A glutamate projects from a helix of the target, an RNA 2-O ribose methyltransferase substrate binding domain-containing protein from Gemmatimonadota, and meets the backbone of a nanobody loop. Every structure and outcome described here comes from computation, not measurement.

Target sequence: MASALVTQVRNLQRRRARKRSNLAVAEGVRLVEEALAAGVRFEGVVVAASALEHERIAALVQRLEAHAIEVEDVPDRVFDGLADADTPQGVLAVVAPRAWRLADLDLDAGSPVLVLDAVQDPGNVGTLIRTAFALGAAGTLLLPGTADLRNPKVLRGAMGATFRLPVVPLTEDEVGAWARREHVDLWAADVEGVALGRAERPARVAVVVGNEGAGVRPSVMSLARQRIAIPLARGAESLNVAVAAGILLYEVRHAR

Starting nanobody: QLQLVESGGGLVQAGGSMRLSCAASGFTFILGMGWHRQAPGKQRELVAKIGFGYIDYDDSVKGRFTISRDNTKNTVYLQMNSLKVEDTAVYYCAADVLDDGGLKEYWGQGTQVTVSS

A model of the two together, with the target as the first chain:
Amino acid sequence: MASALVTQVRNLQRRRARKRSNLAVAEGVRLVEEALAAGVRFEGVVVAASALEHERIAALVQRLEAHAIEVEDVPDRVFDGLADADTPQGVLAVVAPRAWRLADLDLDAGSPVLVLDAVQDPGNVGTLIRTAFALGAAGTLLLPGTADLRNPKVLRGAMGATFRLPVVPLTEDEVGAWARREHVDLWAADVEGVALGRAERPARVAVVVGNEGAGVRPSVMSLARQRIAIPLARGAESLNVAVAAGILLYEVRHAR
Amino acid sequence: QLQLVESGGGLVQAGGSMRLSCAASGFTFILGMGWHRQAPGKQRELVAKIGFGYIDYDDSVKGRFTISRDNTKNTVYLQMNSLKVEDTAVYYCAADVLDDGGLKEYWGQGTQVTVSS
């Protein structure tokens, strides 16, 4: 007879259950530590019996229990059926991350916004959110076709940034309306665009990066005030989308 | 393993010129490089910074100093012309690197520039 928590973890392997409940599975010692530090609401934590032998995990469990968070020990084979990671560490949590809204973006500080257009690989989405957080972006907007922000692979790739940085899913029409309303210029990454150093930075900017193969979709490109090219040393080779976003965010944050 | 090595400093007369170099080794990807300086009794301050498209200069050096970057060698240069006594300082190379721990700033050991009148 599976516990309610174990059953909940299994259900959350499906996207519809994650979206319906606004819950996610945070797997890994570091990710659970980051969720606790960020003050995220916990439904509970599952620990593999053998993992309790590790000093760091035992310390984490003590901290979780000090915060009155339910911790359930399970046999290793039960944990293996719950784990998503290739090399499980024996710890996972069910968390309720904050449901961010557009109003949570602090545009007054001049920090750029990152927009993800149909970025399909959960690893890339996680890395992009982590990059936006590290570079002081105001937040990240997820357009249709982008991997689910509650996907366990996204959460692991972001290394806790999803708990601290606003991440808002929205439609193409909504990003267009938001950009007009808030006076934000959309700058789309495009190899055919204006060289990065030649464009004058506006007071408010959102950098758009696109699908790993196809780039920014034409309908989203039509919303952009500027198309921006990164000068590449090798010419014809393209950059990984997270590296491209890092360069663009760094340049617009530090440019005058 | 990760190193920034400055070269080119020394003594120069006011009105003269000097070129500083900084070679970066062991880094996989550098977002930006630059030069800072610290005069005796003062805080370290930005002199010039260069990314992929943008260059930023402190107002006190605009028109006299030129920063440039050779991405094939991971090297940044600072050409200093029309040097003034107030340019006397230790000049530090800095690099901004994005890695698994976030955005980090790395520093060289510094090179002394002394401008005599």
């Amino acid at each position: 007879m599976a516990s309610a928590l174990v059953t909940q973890v299994r259900n959350l392997q499906r996207r519809r259950a994650r979206k319906r409940s606004n819950l996610a599975v945070a797997e890994g010692v570091r990710l659970v530590e980051e969720a606790l530090a960020a003050g995220v609401r916990f439904e509970g934590v599952v620990v593999a019996a053998s993992a309790l032998e590790h000093e760091r995990i035992a310390a984490l469990v003590q901290r979780l229990e000090a915060h009155a968070i339910e911790v359930e020990d399970v046999p290793d084979r039960v944990f293996d059926g719950l784990a998503d990671a290739d090399t499980p560490q024996g710890v996972l949590a069910v968390v309720a991350p904050r449901a961010w809204r557009l109003a949570d973006l602090d545009l007054d500080a001049g920090s750029p916004v990152l927009v993800l257009d149909a970025v399909q690989d959960p690893g890339n989405v996680g890395t992009l959110i982590r990059t936006a957080f590290a570079l002081g972006a105001a937040g990240t907007l997820l357009l249709p076709g982008t991997a689910d922000l509650r996907n366990p692979k996204v959460l692991r790739g972001a290394m806790g940034a999803t708990f601290r940085l606003p991440v808002v899913p929205l439609t193409e029409d909504e990003v267009g309306a938001w950009a007009r309303r808030e006076h934000v210029d959309l700058w789309a990454a495009d190899v055919e665009g204006v060289a990065l150093g030649r464009a004058e930075r506006p007071a408010r900017v959102a950098v758009v990066v696109g699908n790993e193969g196809a780039g920014v979709r034409p309908s989203v490109m039509s919303l952009a005030r500027q198309r921006i090219a990164i000068p590449l040393a090798r010419g014809a080779e393209s950059l990984n989308v997270a590296v491209a976003a890092g360069i663009l965010l760094y340049e617009v944050r530090h440019a005058r | 393993q990760l190193q920034l090595v400055e070269s080119g400093g020394g003594l120069v007369q006011a009105g003269g010129s000097m070129r500083l170099s900084c070679a970066a080794s062991g880094f996989t990807f550098i977002l930006g490089m630059g030069w800072h300086r610290q005069a005796p009794g003062k805080q370290r301050e930005l002199v010039a910074k260069i990314g992929f498209g943008y260059i930023d200069y402190d107002d006190s050096v605009k028109g006299r100093f030129t920063i440039s970057r050779d991405n094939t060698k991971n090297t940044v240069y600072l050409q200093m012309n029309s040097l003034k006594v107030e340019d006397t300082a230790v000049y530090y190379c800095a690099a901004d690197v994005l890695d698994d721990g976030g955005l980090k700033e790395y520093w060289g050991q510094g090179t002394q520039v002394t401008v005599s009148s």

Numbering is sequential along each chain, not by an antibody scheme. The glutamate, target Glu251, hydrogen-bonds to the backbone of the binder's Phe52, Gly53 and Tyr54 in CDR2. Nearby, Phe29 and Leu31 of CDR1 cover a strip formed by target Val243, Ile247 and Tyr250. In CDR3, Asp96 hydrogen-bonds to target Tyr250, Asp100 reaches Arg130, and Leu103 rests on Leu135.

The first candidate, with valine in place of Tyr54, underperforms the starting design in silico. Tyrosine lies against target Glu251 and Ala255, whereas valine touches Leu196 and Glu251. Binder positions 53 and 54 both lose their backbone hydrogen bonds to the glutamate, suggesting that the short, branched side chain holds the loop less suitably.

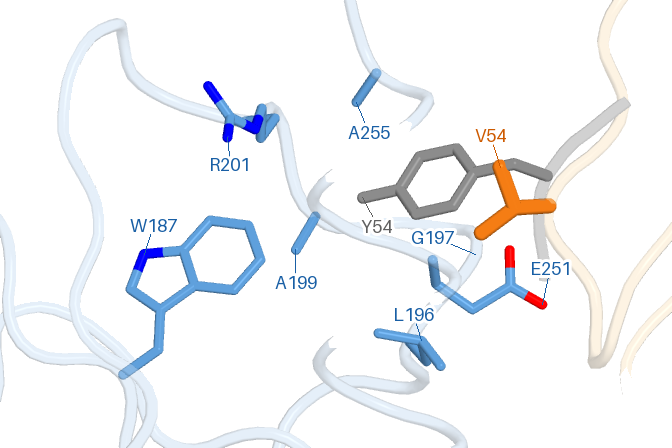
Valine (orange) in place of binder Tyr54 (gray), with target residues including Leu196, Glu251 and Ala255 in blue. Only one of the repeated predictions is pictured each time, with dashes for its possible hydrogen bonds; the text counts only contacts that most of the models share.

With isoleucine in place of Leu31 and alanine in place of Tyr54, the next candidate underperforms by a wide margin in silico. No reliable binding geometry emerges, so its contacts cannot be read. Removing the ring that covers target Glu251 and Ala255 is a plausible cost.

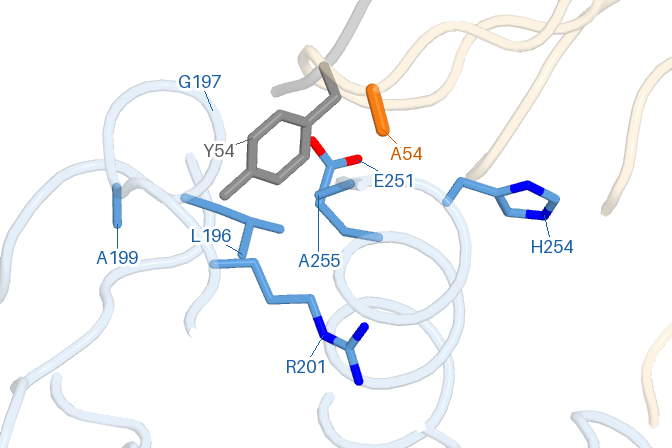
Alanine in place of binder Tyr54, near target Glu251, His254 and Ala255.

Isoleucine in place of Leu31, paired with phenylalanine in place of Tyr54, outperforms the start in silico and becomes the running best. Ile31 keeps target Tyr250 but gives up Ile247, while Phe54 settles against Tyr250, Glu251 and His254. In CDR3, Leu98 gains contact with target Gly246, and Gly101 forms a main-chain hydrogen bond with Thr131. Only position 54 separates this candidate from the previous one, so phenylalanine is clearly preferred to alanine, although the gain over the start belongs to the pair.

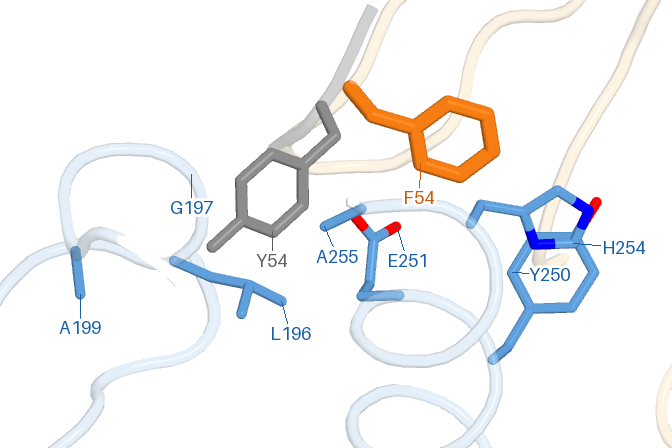
Phenylalanine in place of binder Tyr54, near target Tyr250, Glu251 and His254.

A candidate carrying phenylalanine in place of Ile31 and tyrosine in place of Lys49 underperforms severely in silico. Beforehand, Ile31 leans on target Tyr250, and Lys49 of CDR2 only grazes Tyr250 and His254. The mutant cannot be placed with confidence. The added rings may crowd this area, but neither can be blamed separately.

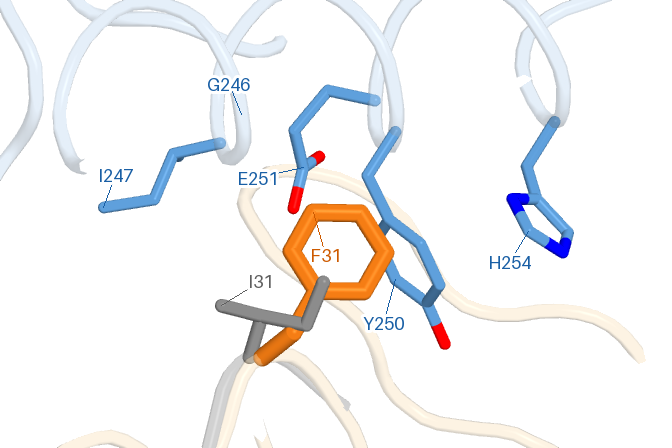
Phenylalanine in place of binder Ile31, laid onto the earlier design's pose near target Ile247 and Tyr250.

Alanine in place of Asp100, in CDR3, underperforms in silico. Aspartate holds target Arg130 through a salt bridge and a backbone hydrogen bond, while alanine offers only a backbone bond to Thr127. Binder Gly101 switches from target Thr131 to Arg130, and Ile31 picks up Ile247. These adjustments apparently fail to repay the lost charge pairing.

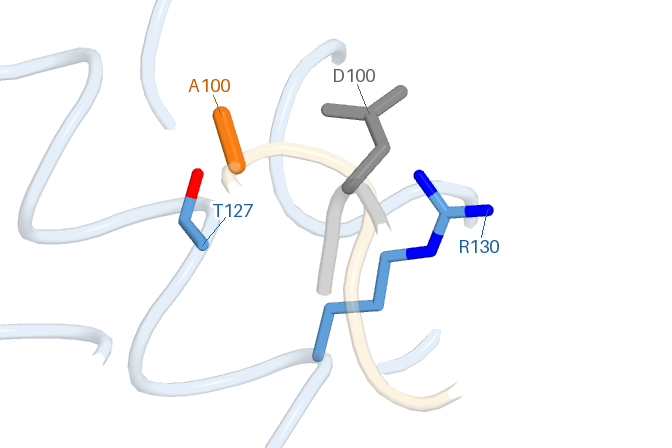
Alanine in place of binder Asp100, beside target Thr127 and Arg130.

When tryptophan stands in place of Phe54, the design underperforms in silico. The indole touches the same target residues, Tyr250, Glu251 and His254, and adds a hydrogen bond to Glu251, against which binder Phe52 now also packs. The contacts do not explain the decline.

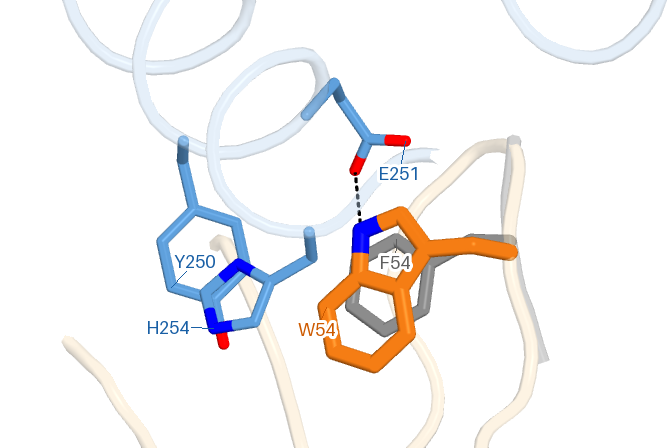
Tryptophan in place of binder Phe54, among target Tyr250, Glu251 and His254.

Leucine in place of Ile31 together with aspartate in place of Gly102 outperforms the running best in silico, and both mutations are carried forward. Leucine, which branches farther from the backbone, again spans target Ile247 and Tyr250. In CDR3, where glycine merely brushes target Arg130 and Ala134, Asp102 forms a salt bridge with the arginine. Binder Asp100 surrenders its bonds to that residue, and Leu98 leaves target Gly246. The gain could reflect fuller hydrophobic cover, a better placed charge, or both.

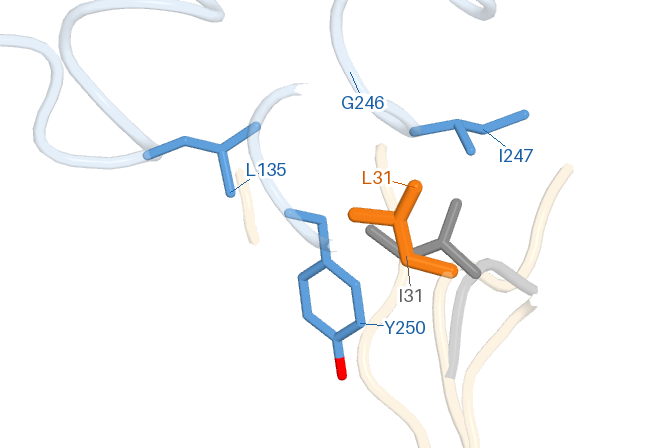
Leucine in place of binder Ile31, near target Leu135, Ile247 and Tyr250.

Combining tryptophan in place of Phe54 with methionine in place of Leu103 gives a candidate that underperforms in silico. Tryptophan keeps the ring's packing partners and hydrogen-bonds to target Glu251 through its side chain, where Phe54 does so through its backbone. Methionine retains target Leu135 and extends to Tyr250, and binder Phe52, Leu98 and Gly101 also gain contacts. The fuller interface leaves the result unexplained, though it agrees with the earlier tryptophan candidate.

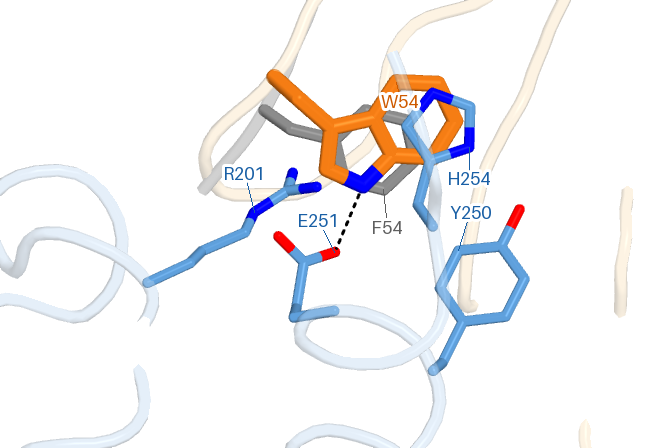
Tryptophan in place of binder Phe54, with target Arg201, Tyr250, Glu251 and His254.

With isoleucine in place of Leu31 and tyrosine in place of Phe52, the design underperforms in silico. Tyr52 preserves the packing against target Ile247 and the backbone bond to Glu251, and reaches on to Ile230 and Pro231. Ile31 once more lets go of Ile247. That gap, or a hydroxyl among nonpolar neighbours, may be responsible.

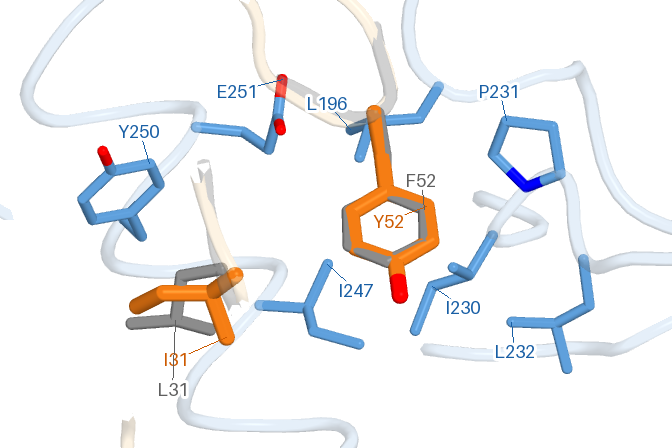
Tyrosine in place of binder Phe52 and isoleucine in place of Leu31, near target Ile230, Pro231, Ile247 and Tyr250.

In CDR2, tyrosine in place of Gly51 plus histidine in place of Gly53 underperforms heavily in silico. Gly51 scarcely meets target Glu251, but Tyr51 presses against Tyr250, Glu251 and His254, the patch used by binder Phe54. His53 keeps its backbone bond to Glu251 and adds hydrogen bonds to that residue and the main chain of target Leu196 and Ala229. Phe54 loses Tyr250 and gains Ala255, which suggests that the added bulk pushes it from its seat.

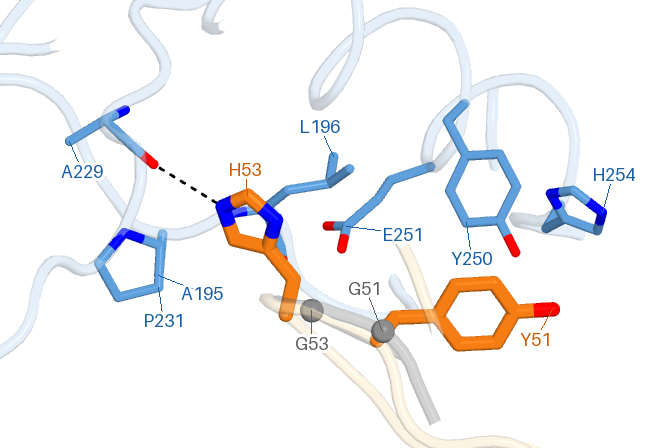
Histidine in place of binder Gly53 and tyrosine in place of Gly51, near target Leu196, Ala229, Tyr250 and Glu251.

Threonine in place of Gly53 roughly matches the running best in silico and is not kept. The backbone bond to target Glu251 survives, and the new side chain hydrogen-bonds to the glutamate and touches Leu196 and Gly197. There seems to be room for a small residue, with no evident benefit.

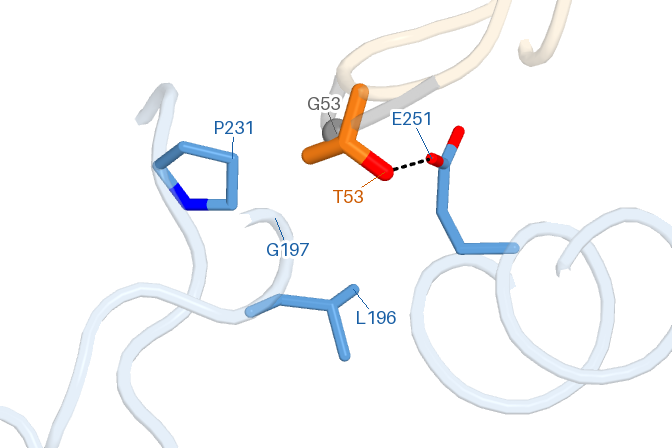
Threonine in place of binder Gly53, near target Leu196, Gly197 and Glu251.

Alanine in place of Asp100, now with Asp102 present, performs about level in silico, so the aspartate stays. In this running best, Asp100 only skims target Thr127 and Arg130, and alanine makes a backbone hydrogen bond to the arginine. With the salt bridge at binder position 102, there is presumably little to lose.

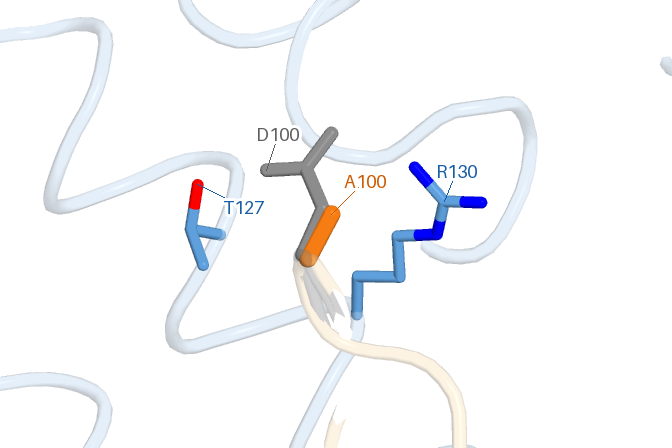
Alanine in place of binder Asp100, with target Thr127 and Arg130.

Valine in place of Phe29, in CDR1, outperforms the running best in silico and is adopted. Phenylalanine covers target Val243 and Ile247, while valine touches only Val243. Elsewhere, binder Asp100 recovers its backbone bond to Arg130. A compact side chain may let the loops settle more comfortably, particularly as binder Leu31 and Phe52 already cover Ile247.

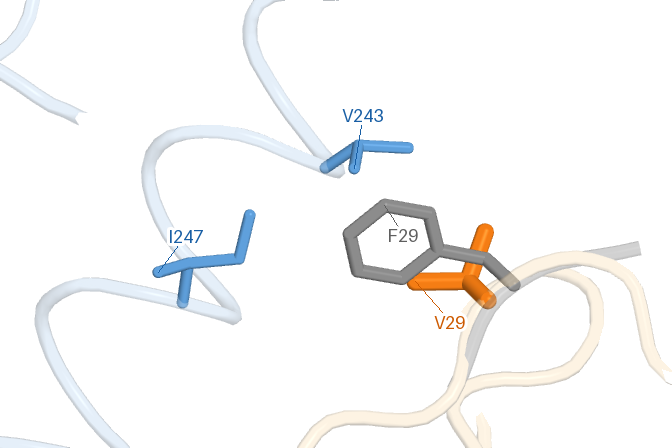
Valine in place of binder Phe29, beside target Val243 and Ile247.

A candidate with tyrosine in place of Gly51 and leucine in place of Phe52 greatly underperforms in silico. It yields no trustworthy complex, so the fate of Phe52's contacts with target Pro231, Ile247 and Glu251 is unknown. Both candidates containing Tyr51 fare very poorly, which casts suspicion on bulk there, but neither isolates it.

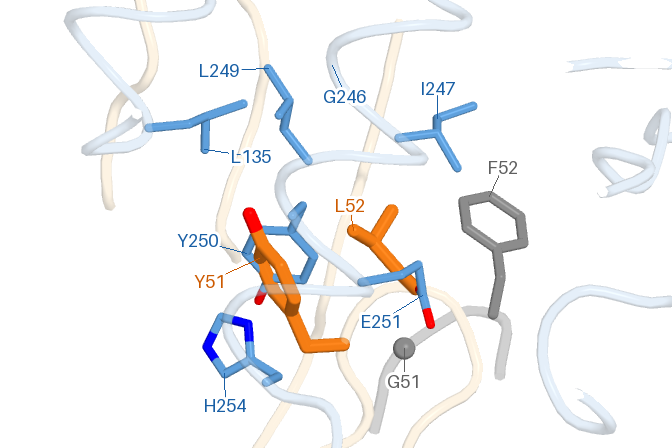
Leucine in place of binder Phe52 and tyrosine in place of Gly51, laid onto the earlier design's pose near target Ile247, Tyr250 and Glu251.

Leucine in place of Asp99 leaves performance in silico essentially unchanged and is not retained. Neither side chain at this CDR3 position makes lasting contact with the target, which probably accounts for the indifference, even though binder Gly101 gains a main-chain bond with target Thr131.

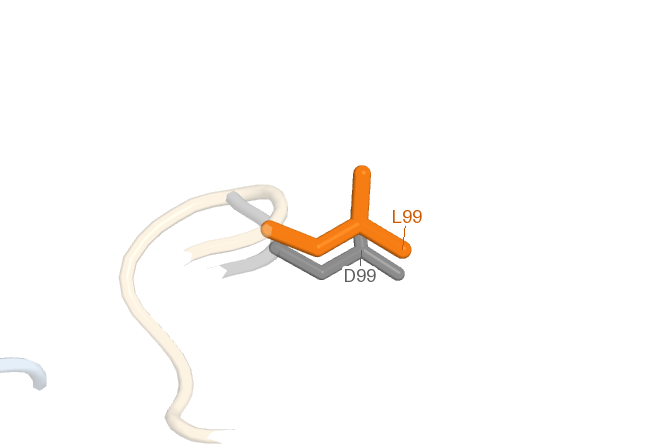
Leucine in place of binder Asp99, with no target residue close enough to draw.

Alanine in place of Asp100, this time alongside Val29, is about on a par with the running best in silico and is not carried forward. Here Asp100 has both a salt bridge and a backbone bond to target Arg130, and alanine keeps only the latter. Binder Asp102 may supply enough negative charge nearby, since this mutation is costly only in the design that lacks it.

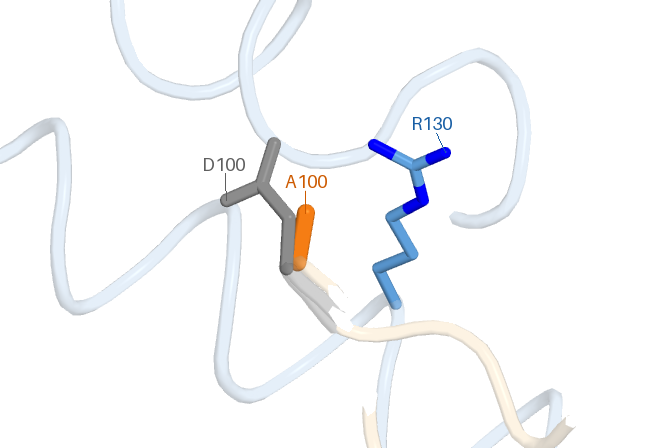
Alanine in place of binder Asp100, next to target Thr127 and Arg130.

The best design overall is: QLQLVESGGGLVQAGGSMRLSCAASGFTVILGMGWHRQAPGKQRELVAKIGFGFIDYDDSVKGRFTISRDNTKNTVYLQMNSLKVEDTAVYYCAADVLDDGDLKEYWGQGTQVTVSS

It carries valine in place of Phe29, phenylalanine in place of Tyr54 and aspartate in place of Gly102, with Leu31 restored. It far outperforms the start in silico, and its interface is predicted with confidence.

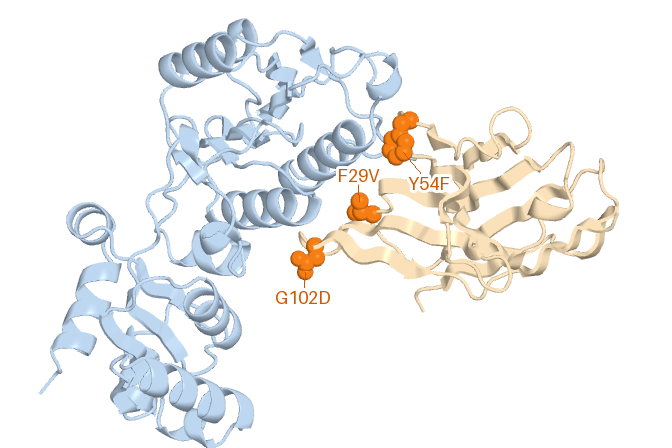
The whole final complex, with the target pale blue, the binder pale orange and side chains that differ from the start as orange spheres.

Against this target, the predictions favor a CDR2 that presents its backbone to Glu251, with binder Phe52 against target Pro231 and Ile247 and binder Phe54 against Tyr250, Glu251 and His254. Position 54 does best with a single aromatic ring, as valine, alanine and tryptophan all fall short. Glycine is the safest choice at 51, and 53 accepts glycine or threonine. In CDR1, aliphatic side chains suit the helix, with valine at 29 on target Val243 and leucine at 31 across Ile247 and Tyr250.

In CDR3, the favored design keeps Asp96 on target Tyr250 and Leu103 on Leu135, and offers Arg130 an acidic partner. Either Asp100 or Asp102 appears able to serve, and in the final model the salt bridge comes from Asp100. The predictions discourage combinations that bring new rings to binder positions 31, 49, 51 or 53, and they give no reason to enlarge a side chain merely because it would touch more of the target.